# Substitutions at the interface of a minibinder and a PIN domain

The target was a PIN domain-containing protein from the Terrabacteria group.

Target sequence: MKILIDTNVVIDLISEREPFVEEAVRLFQKIEQGNLEGYIAATTITNIFYIIRKIEGRAVALEAIKQLLSGLRLCSVDRQTIETALSFDLIDFEDGIQLACATLSQLDGIVTRDREDFLNSPLPVYSPTELLNQLE

Starting minibinder sequence: MGLVNKMLLRIFNAKMMRRVGKHIDLFERKFSKLEERIKKIEDAEEALRVLREFREKFLKEIQ

In silico complex, binder last:
Amino acid sequence: MKILIDTNVVIDLISEREPFVEEAVRLFQKIEQGNLEGYIAATTITNIFYIIRKIEGRAVALEAIKQLLSGLRLCSVDRQTIETALSFDLIDFEDGIQLACATLSQLDGIVTRDREDFLNSPLPVYSPTELLNQLE
Amino acid sequence: MGLVNKMLLRIFNAKMMRRVGKHIDLFERKFSKLEERIKKIEDAEEALRVLREFREKFLKEIQ
């Protein structure tokens, strides 16, 4: 099962955001165990850097990026990705890029706490809890 | 040690280095024992709890 991990779920893990951090840890452990193939959009790396730098500082942000790259696969972001993202007309353009990456890479879905960010997704949108329940 | 526990440990270290200030030598001595303990933990939620307990105990010790 190939799943795009929403930026906010990654932030939950790195910043230890309660009550969400424990489900994020469980998701990443399922990826390690081979029960999921976890993906992020290539542009998510810069978003993680800016967000985590504000919360935890530059050194934490860079270390987090190194660790994510050891465990996750990247979806390419090229001209077609950007044009596809524009066609979704989502409120947050970065969410549009994530959806476009997942769609063009033919992933099985997206995991996010915020389903409203991915309205009219052509792919299934799971909460972390829903996805974990399907794997258990 | 699994990948998630390694990730948790590396990010934990980066967060602590920002906080320990002049106590870095003490932290580094205790961190090697913490690392060996985490290597023996399979469950990532347990690893997270162990890291949180260490952080709280260490920060109280250096106050």

Nothing was measured experimentally; all structures and effects on binding were computed predictions.

## The first helix

The first step assessed K15Y, and the variant was predicted to bind far less strongly than the template, the best design so far. In the binder's first helix, K15 had formed a salt bridge with target E16, hydrogen-bonded to the backbone of target I14 and lain against target E56 and V60. Tyrosine kept only the E56 contact. New interactions elsewhere, including a salt bridge from binder R19 to target E56, apparently could not replace a flexible, positively charged side chain between acidic residues.

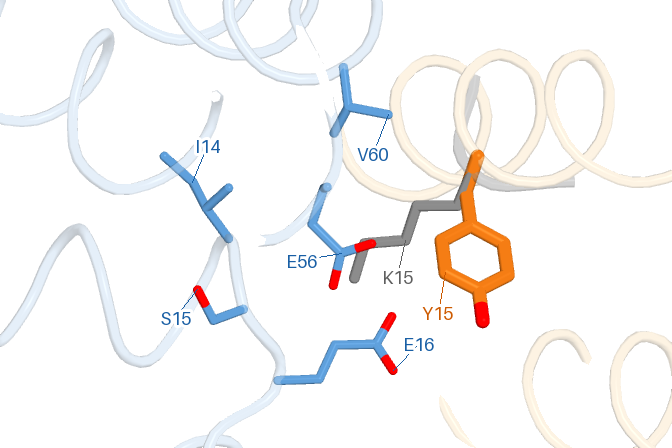
K15Y beside target I14, S15, E16, E56 and V60, with the old side chain in gray, the new one in orange and target residues in blue. In every panel, a dashed line is a polar contact in that particular model; the text goes by what most predictions agree on, which may be fewer bonds.

M7N was evaluated next, and its computed effect on binding was strongly unfavorable. Binder M7, two turns earlier on the same helix, had rested against target F28 and Q67, whereas the asparagine variant could not be placed reliably. A short, polar amide was probably a poor substitute for a long, nonpolar side chain beside an aromatic ring.

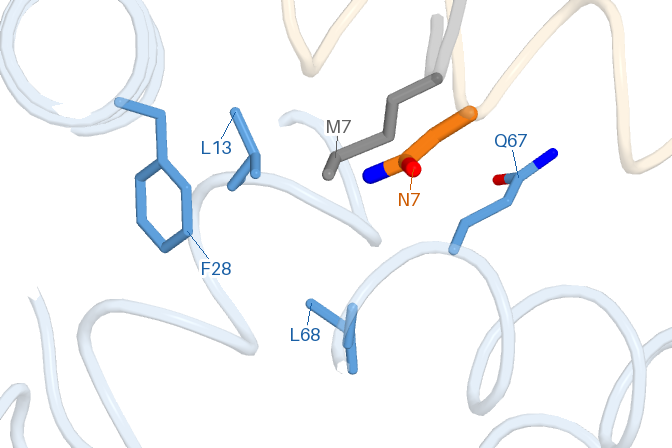
M7N with target L13, F28, Q67 and L68.

With V4Y, predicted binding dropped sharply. Near the start of the helix, binder V4 had fitted against target F28, Q29 and E32, with its backbone hydrogen-bonded to E32. No dependable arrangement emerged for the variant, although a reasonable inference was that tyrosine was too large for a site where the main chain approached the target so closely.

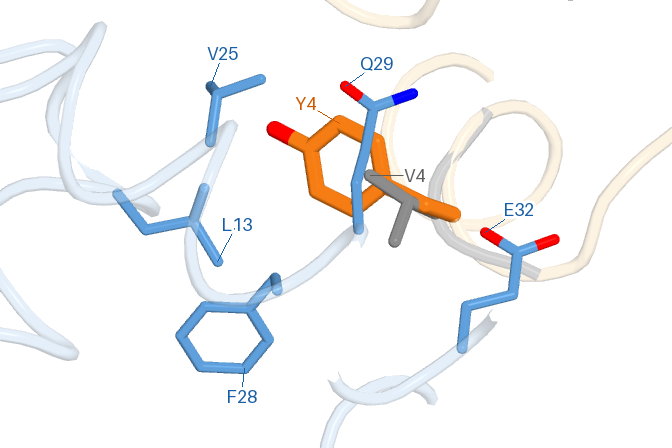
V4Y with target L13, V25, F28, Q29 and E32.

The V4L variant was also expected to bind much more weakly than the template. Its position on the target was uncertain, so the fate of the valine contacts could not be followed. Since leucine preserved the nonpolar character, the result suggested that the site depended on the compact, branched shape of valine.

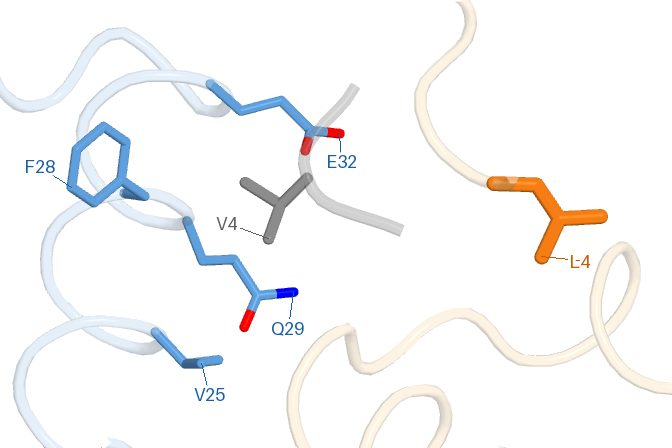
V4L, laid onto the earlier design's pose, with target V25, F28, Q29 and E32.

## The third helix and the preceding loop

For R55H, the predicted effect on binding was highly unfavorable. R55, in the binder's third helix, had formed a salt bridge with E16, the target loop residue also engaged by binder K15. The variant had no well-defined placement. Histidine, being shorter and mostly uncharged at neutral pH, was unlikely to sustain that pairing.

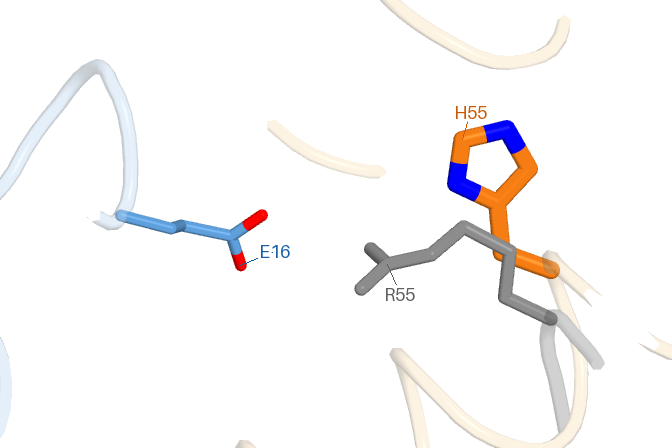
R55H with target E16.

Given R55Y, modelled binding fell steeply. This complex was likewise too uncertain for new contacts to be assigned. Tyrosine offered more length than histidine and a hydroxyl group, but no positive charge, so both results pointed to the ionic pairing with target E16 as the likely contribution of arginine.

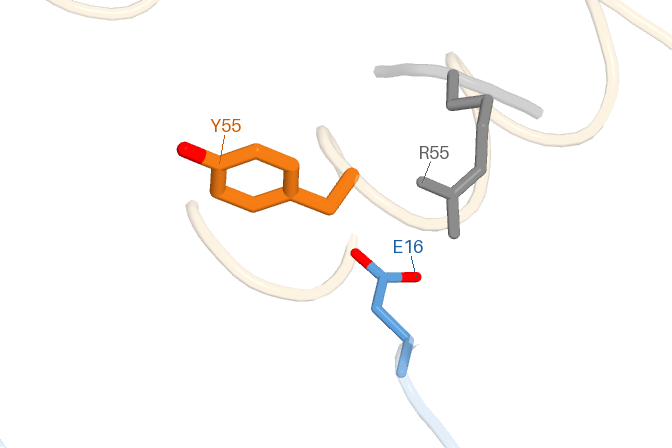
R55Y, superimposed on the earlier design's pose, with target E16.

The next step examined E42D, and the variant was computed to bind far more weakly than the template. Binder E42, in the loop before the third helix, had hydrogen-bonded to target Q29 through its backbone. Aspartate retained both the charge and the backbone groups, yet the variant could not be positioned with confidence. The contacts did not explain so large a loss.

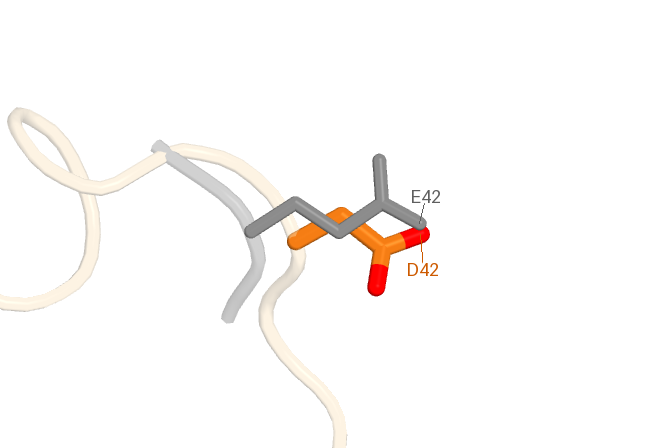
E42D, laid onto the earlier design's pose, with no target residue near enough to be drawn.

## Contacts along the first and third helices

K15H, made on the still unchanged starting design, was judged strongly unfavorable for predicted binding. Histidine only grazed target E56 and V60, and lacked both the salt bridge to target E16 and the hydrogen bond to the backbone of target I14. As with tyrosine, a ring seemed unable to supply the reach and terminal charge of lysine.

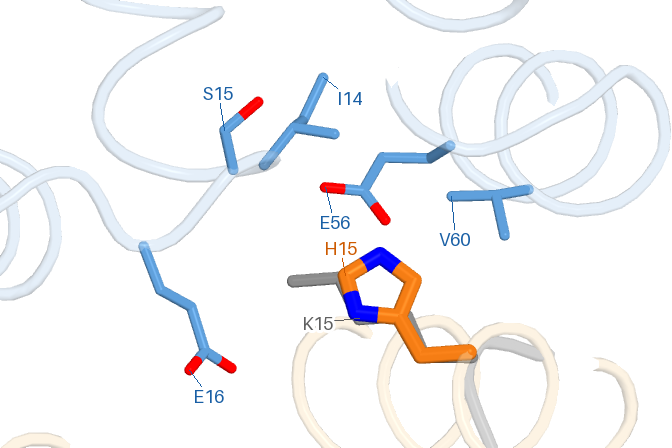
K15H with target I14, S15, E16, E56 and V60.

With E45G, predicted binding rose, and the variant became the template. Binder E45, early in the third helix, had leaned on target R26 and formed a salt bridge with it. Glycine gave this up and made only marginal contact with target V25, while binder L48 gained a contact with target E16. Removing the side chain may have let the helix settle differently, but the contacts did not clearly account for the gain. The salt bridge, at least, appeared dispensable.

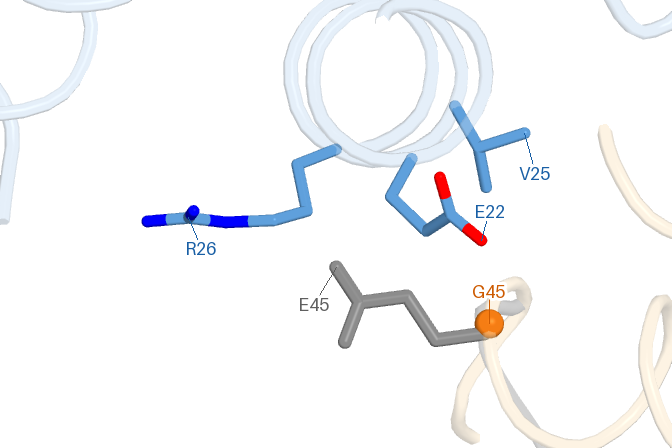
E45G with target E22, V25 and R26.

On this new template, the A44S variant was predicted to bind far less strongly. Binder A44, next to the new glycine, had made a backbone hydrogen bond to target Q29, and no reliable binding geometry was found with serine. The added hydroxyl may have been hard to accommodate so near the target, or serine may have made the start of the helix less stable.

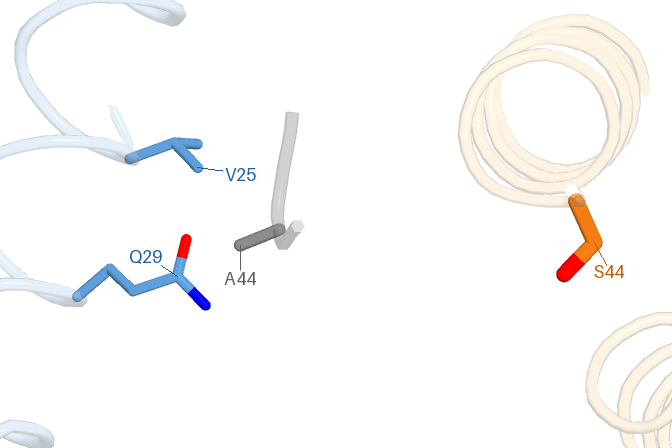
A44S, overlaid on the earlier design's pose, with target V25 and Q29.

L48F was evaluated as neutral for predicted binding, and leucine was retained. In the third helix, binder L48 had touched target E16 and V21, and phenylalanine extended this patch to target E22 and V25. Other contacts appeared, including binder M7 with target L13, but binder R52 lost a salt bridge to target E16 and binder L3 lost contact with target S70. These changes plausibly offset one another.

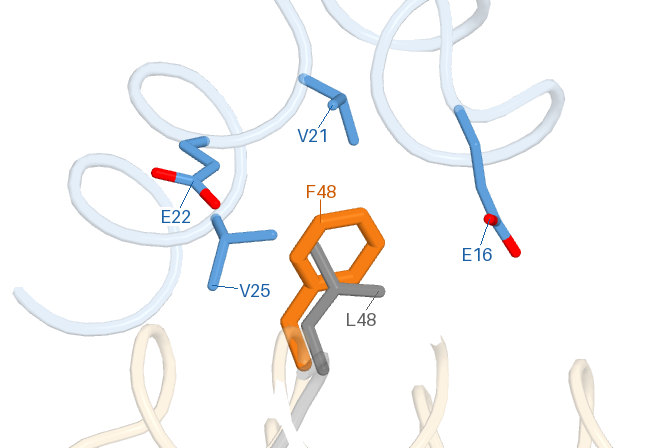
L48F with target E16, V21, E22 and V25.

## The amino-terminal end and the third helix

Given L3W, computed binding increased, and the substitution was carried forward together with E45G. Near the binder's amino terminus, L3 had lain against target E32 and S70. Tryptophan preserved the hydrogen bond from its own backbone to E32 and spread across target F28, I31, E32, G71 and L72, adding hydrogen bonds to target S70 and the backbone of target Q67.

Elsewhere, binder M7 gained contact with target L13 and binder A44 with target Q29, while binder A14 parted from target E63. The indole probably suited this site because it combined a broad nonpolar face with a hydrogen-bond donor, spanning a space between target helices that leucine had only partly filled.

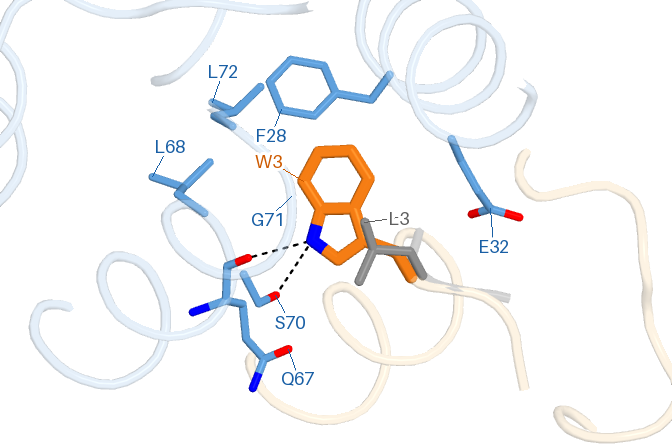
L3W with target F28, E32, Q67, L68, S70, G71 and L72.

The reversion G45E was then assessed, and the variant was expected to bind about as strongly as the template, which kept its glycine. The faint contact with target V25 gave way to the original packing and salt bridge with target R26, without evident benefit. The earlier advantage of glycine was thus not seen with binder W3 present, suggesting that it depended on the rest of the design.

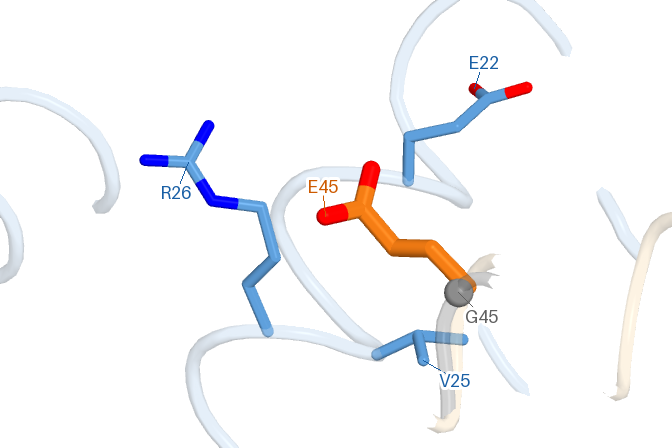
G45E with target E22, V25 and R26.

L48F was tried again, now alongside binder W3, and the prediction for binding was neutral. The ring once more added target E22 and V25 to the contacts of leucine. Binder R49 gained a salt bridge with target E22, but binder R52 lost its salt bridge to target E16 and its hydrogen bond to that residue's backbone. In both backgrounds, wider packing seemed to come at the expense of polar contacts, and the substitution was not adopted.

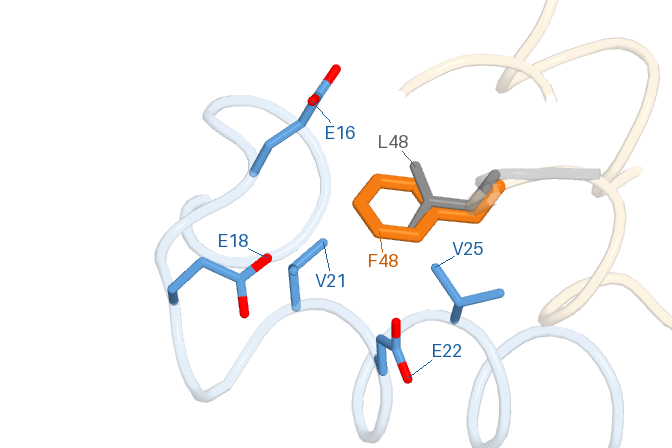
L48F with target E16, E18, V21, E22 and V25.

When A44S was repeated on this template, modelled binding dropped markedly. Binder A44 had by now both nestled against target Q29 and hydrogen-bonded to it through the backbone, while the serine variant again lacked a trustworthy placement. The recurrence suggested a local preference for alanine that the tryptophan contacts could not override.

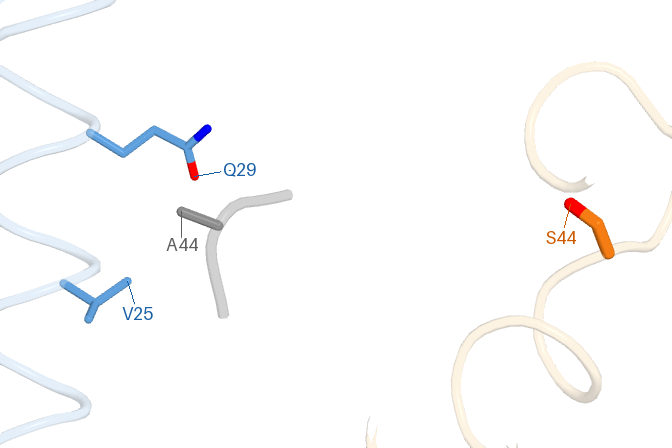
A44S, laid onto the earlier design's pose, with target V25 and Q29.

The V4H variant was predicted to bind much less strongly than the template. Histidine kept the contacts of valine with target F28, Q29 and E32, and also reached target V25 and hydrogen-bonded to its backbone. Binder R49 gained a salt bridge with target E22, but binder W3 lost target L72 and binder M7 lost target L68. A larger residue at position 4 may therefore have displaced its neighbors from their nonpolar contacts, an interpretation consistent with the tyrosine and leucine results.

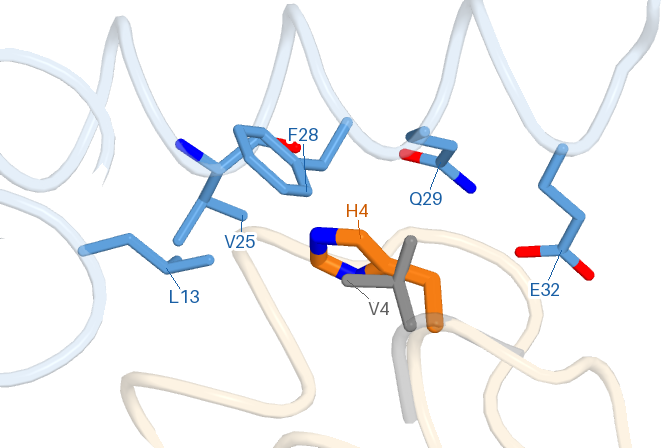
V4H with target L13, V25, F28, Q29 and E32.

## Other positions on the first and second helices

K6Y was evaluated next, and its computed effect on binding was neutral. Binder K6, in the first helix, had only brushed target Q67. Tyrosine lay more fully against it, and binder R10 gained a salt bridge with target E63. These additions at the rim, probably exposed to solvent, seemed to contribute little, and lysine remained in the template.

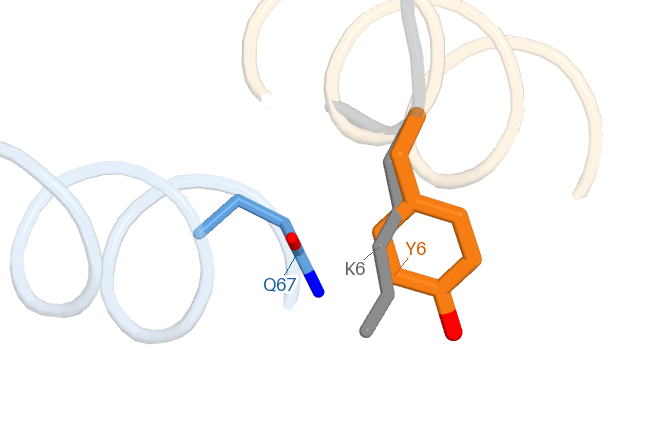
K6Y with target Q67.

With D25E, predicted binding stayed level, and the template was unchanged. Neither aspartate nor glutamate at this position in the binder's second helix made lasting contact with the target, so lengthening the side chain while keeping its charge presumably had little bearing on the interface.

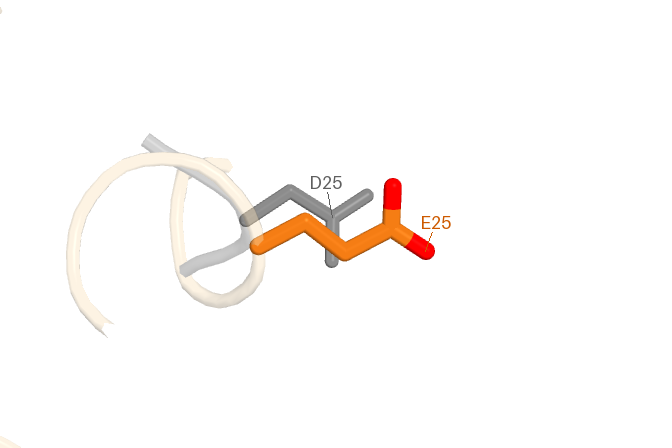
D25E, with no target residue close enough to be drawn.

The N13Y variant was modelled as binding about as strongly as the template and was not kept. Although position 13 belonged to the binder's first helix, neither asparagine nor tyrosine engaged the target consistently, probably because the side chain pointed away from it. A new contact between binder L8 and target V25 brought no evident advantage.

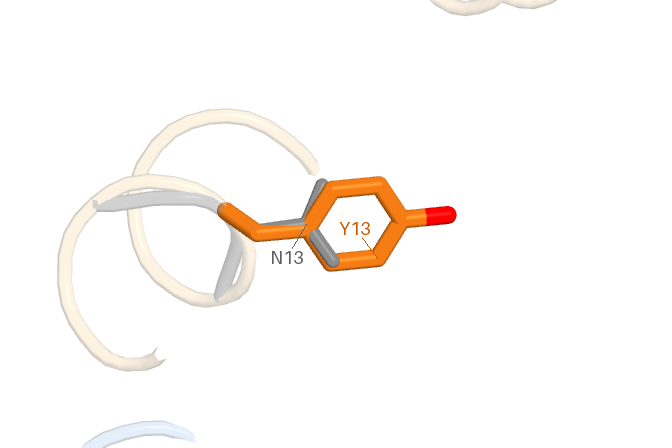
N13Y, with no target residue near enough to be shown.

## The interface as a whole

The best design overall carried L3W+E45G. It was predicted to bind far more strongly than the starting design, and its interface was modelled with confidence.

Final sequence: MGWVNKMLLRIFNAKMMRRVGKHIDLFERKFSKLEERIKKIEDAGEALRVLREFREKFLKEIQ

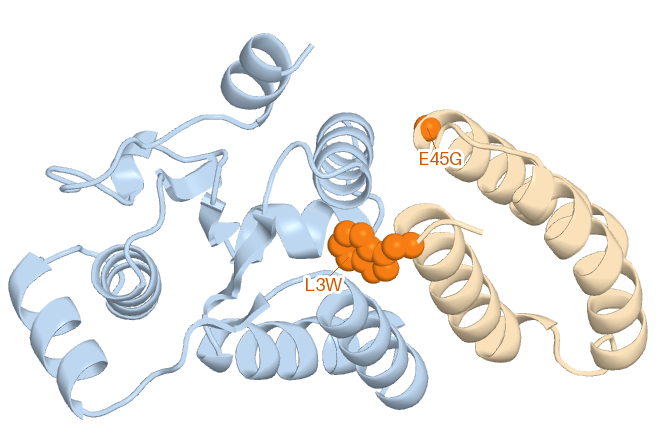
The whole final complex, with the target in pale blue, the binder in pale orange and the side chains that differ from the start as orange spheres.

On the binder's first helix, the predictions favored a closely fitted nonpolar cluster around target F28. This comprised tryptophan at position 3, reaching toward target S70, G71 and L72, a compact valine at position 4, and a long, nonpolar methionine at position 7. Further along, binder R10, I11 and A14 lined the target helix running through V60 to Q67, although their importance was not tested by substitution.

Opposite the target's acidic residues, the predictions favored long, positively charged side chains, particularly binder K15 and R55 beside target E16. Binder R18, paired with target E56, and binder R52, paired with target E16, E18 and E22, followed the same pattern but were never varied. Near target Q29, glutamate was preferred at binder position 42 and alanine at 44. Position 48 accepted leucine or phenylalanine, and position 45 accepted glycine or glutamate once W3 was present.

The changes to avoid, according to the predictions, were larger residues at binder position 4, a short polar residue at 7, uncharged rings at 15 or 55, and even the conservative E42D and A44S. Those tried at positions 6, 13 and 25 made little difference. Additional contacts alone were a poor guide to predicted binding, and added bulk was favored only at position 3, where it supplied both packing and hydrogen bonds while leaving the neighboring nonpolar cluster intact.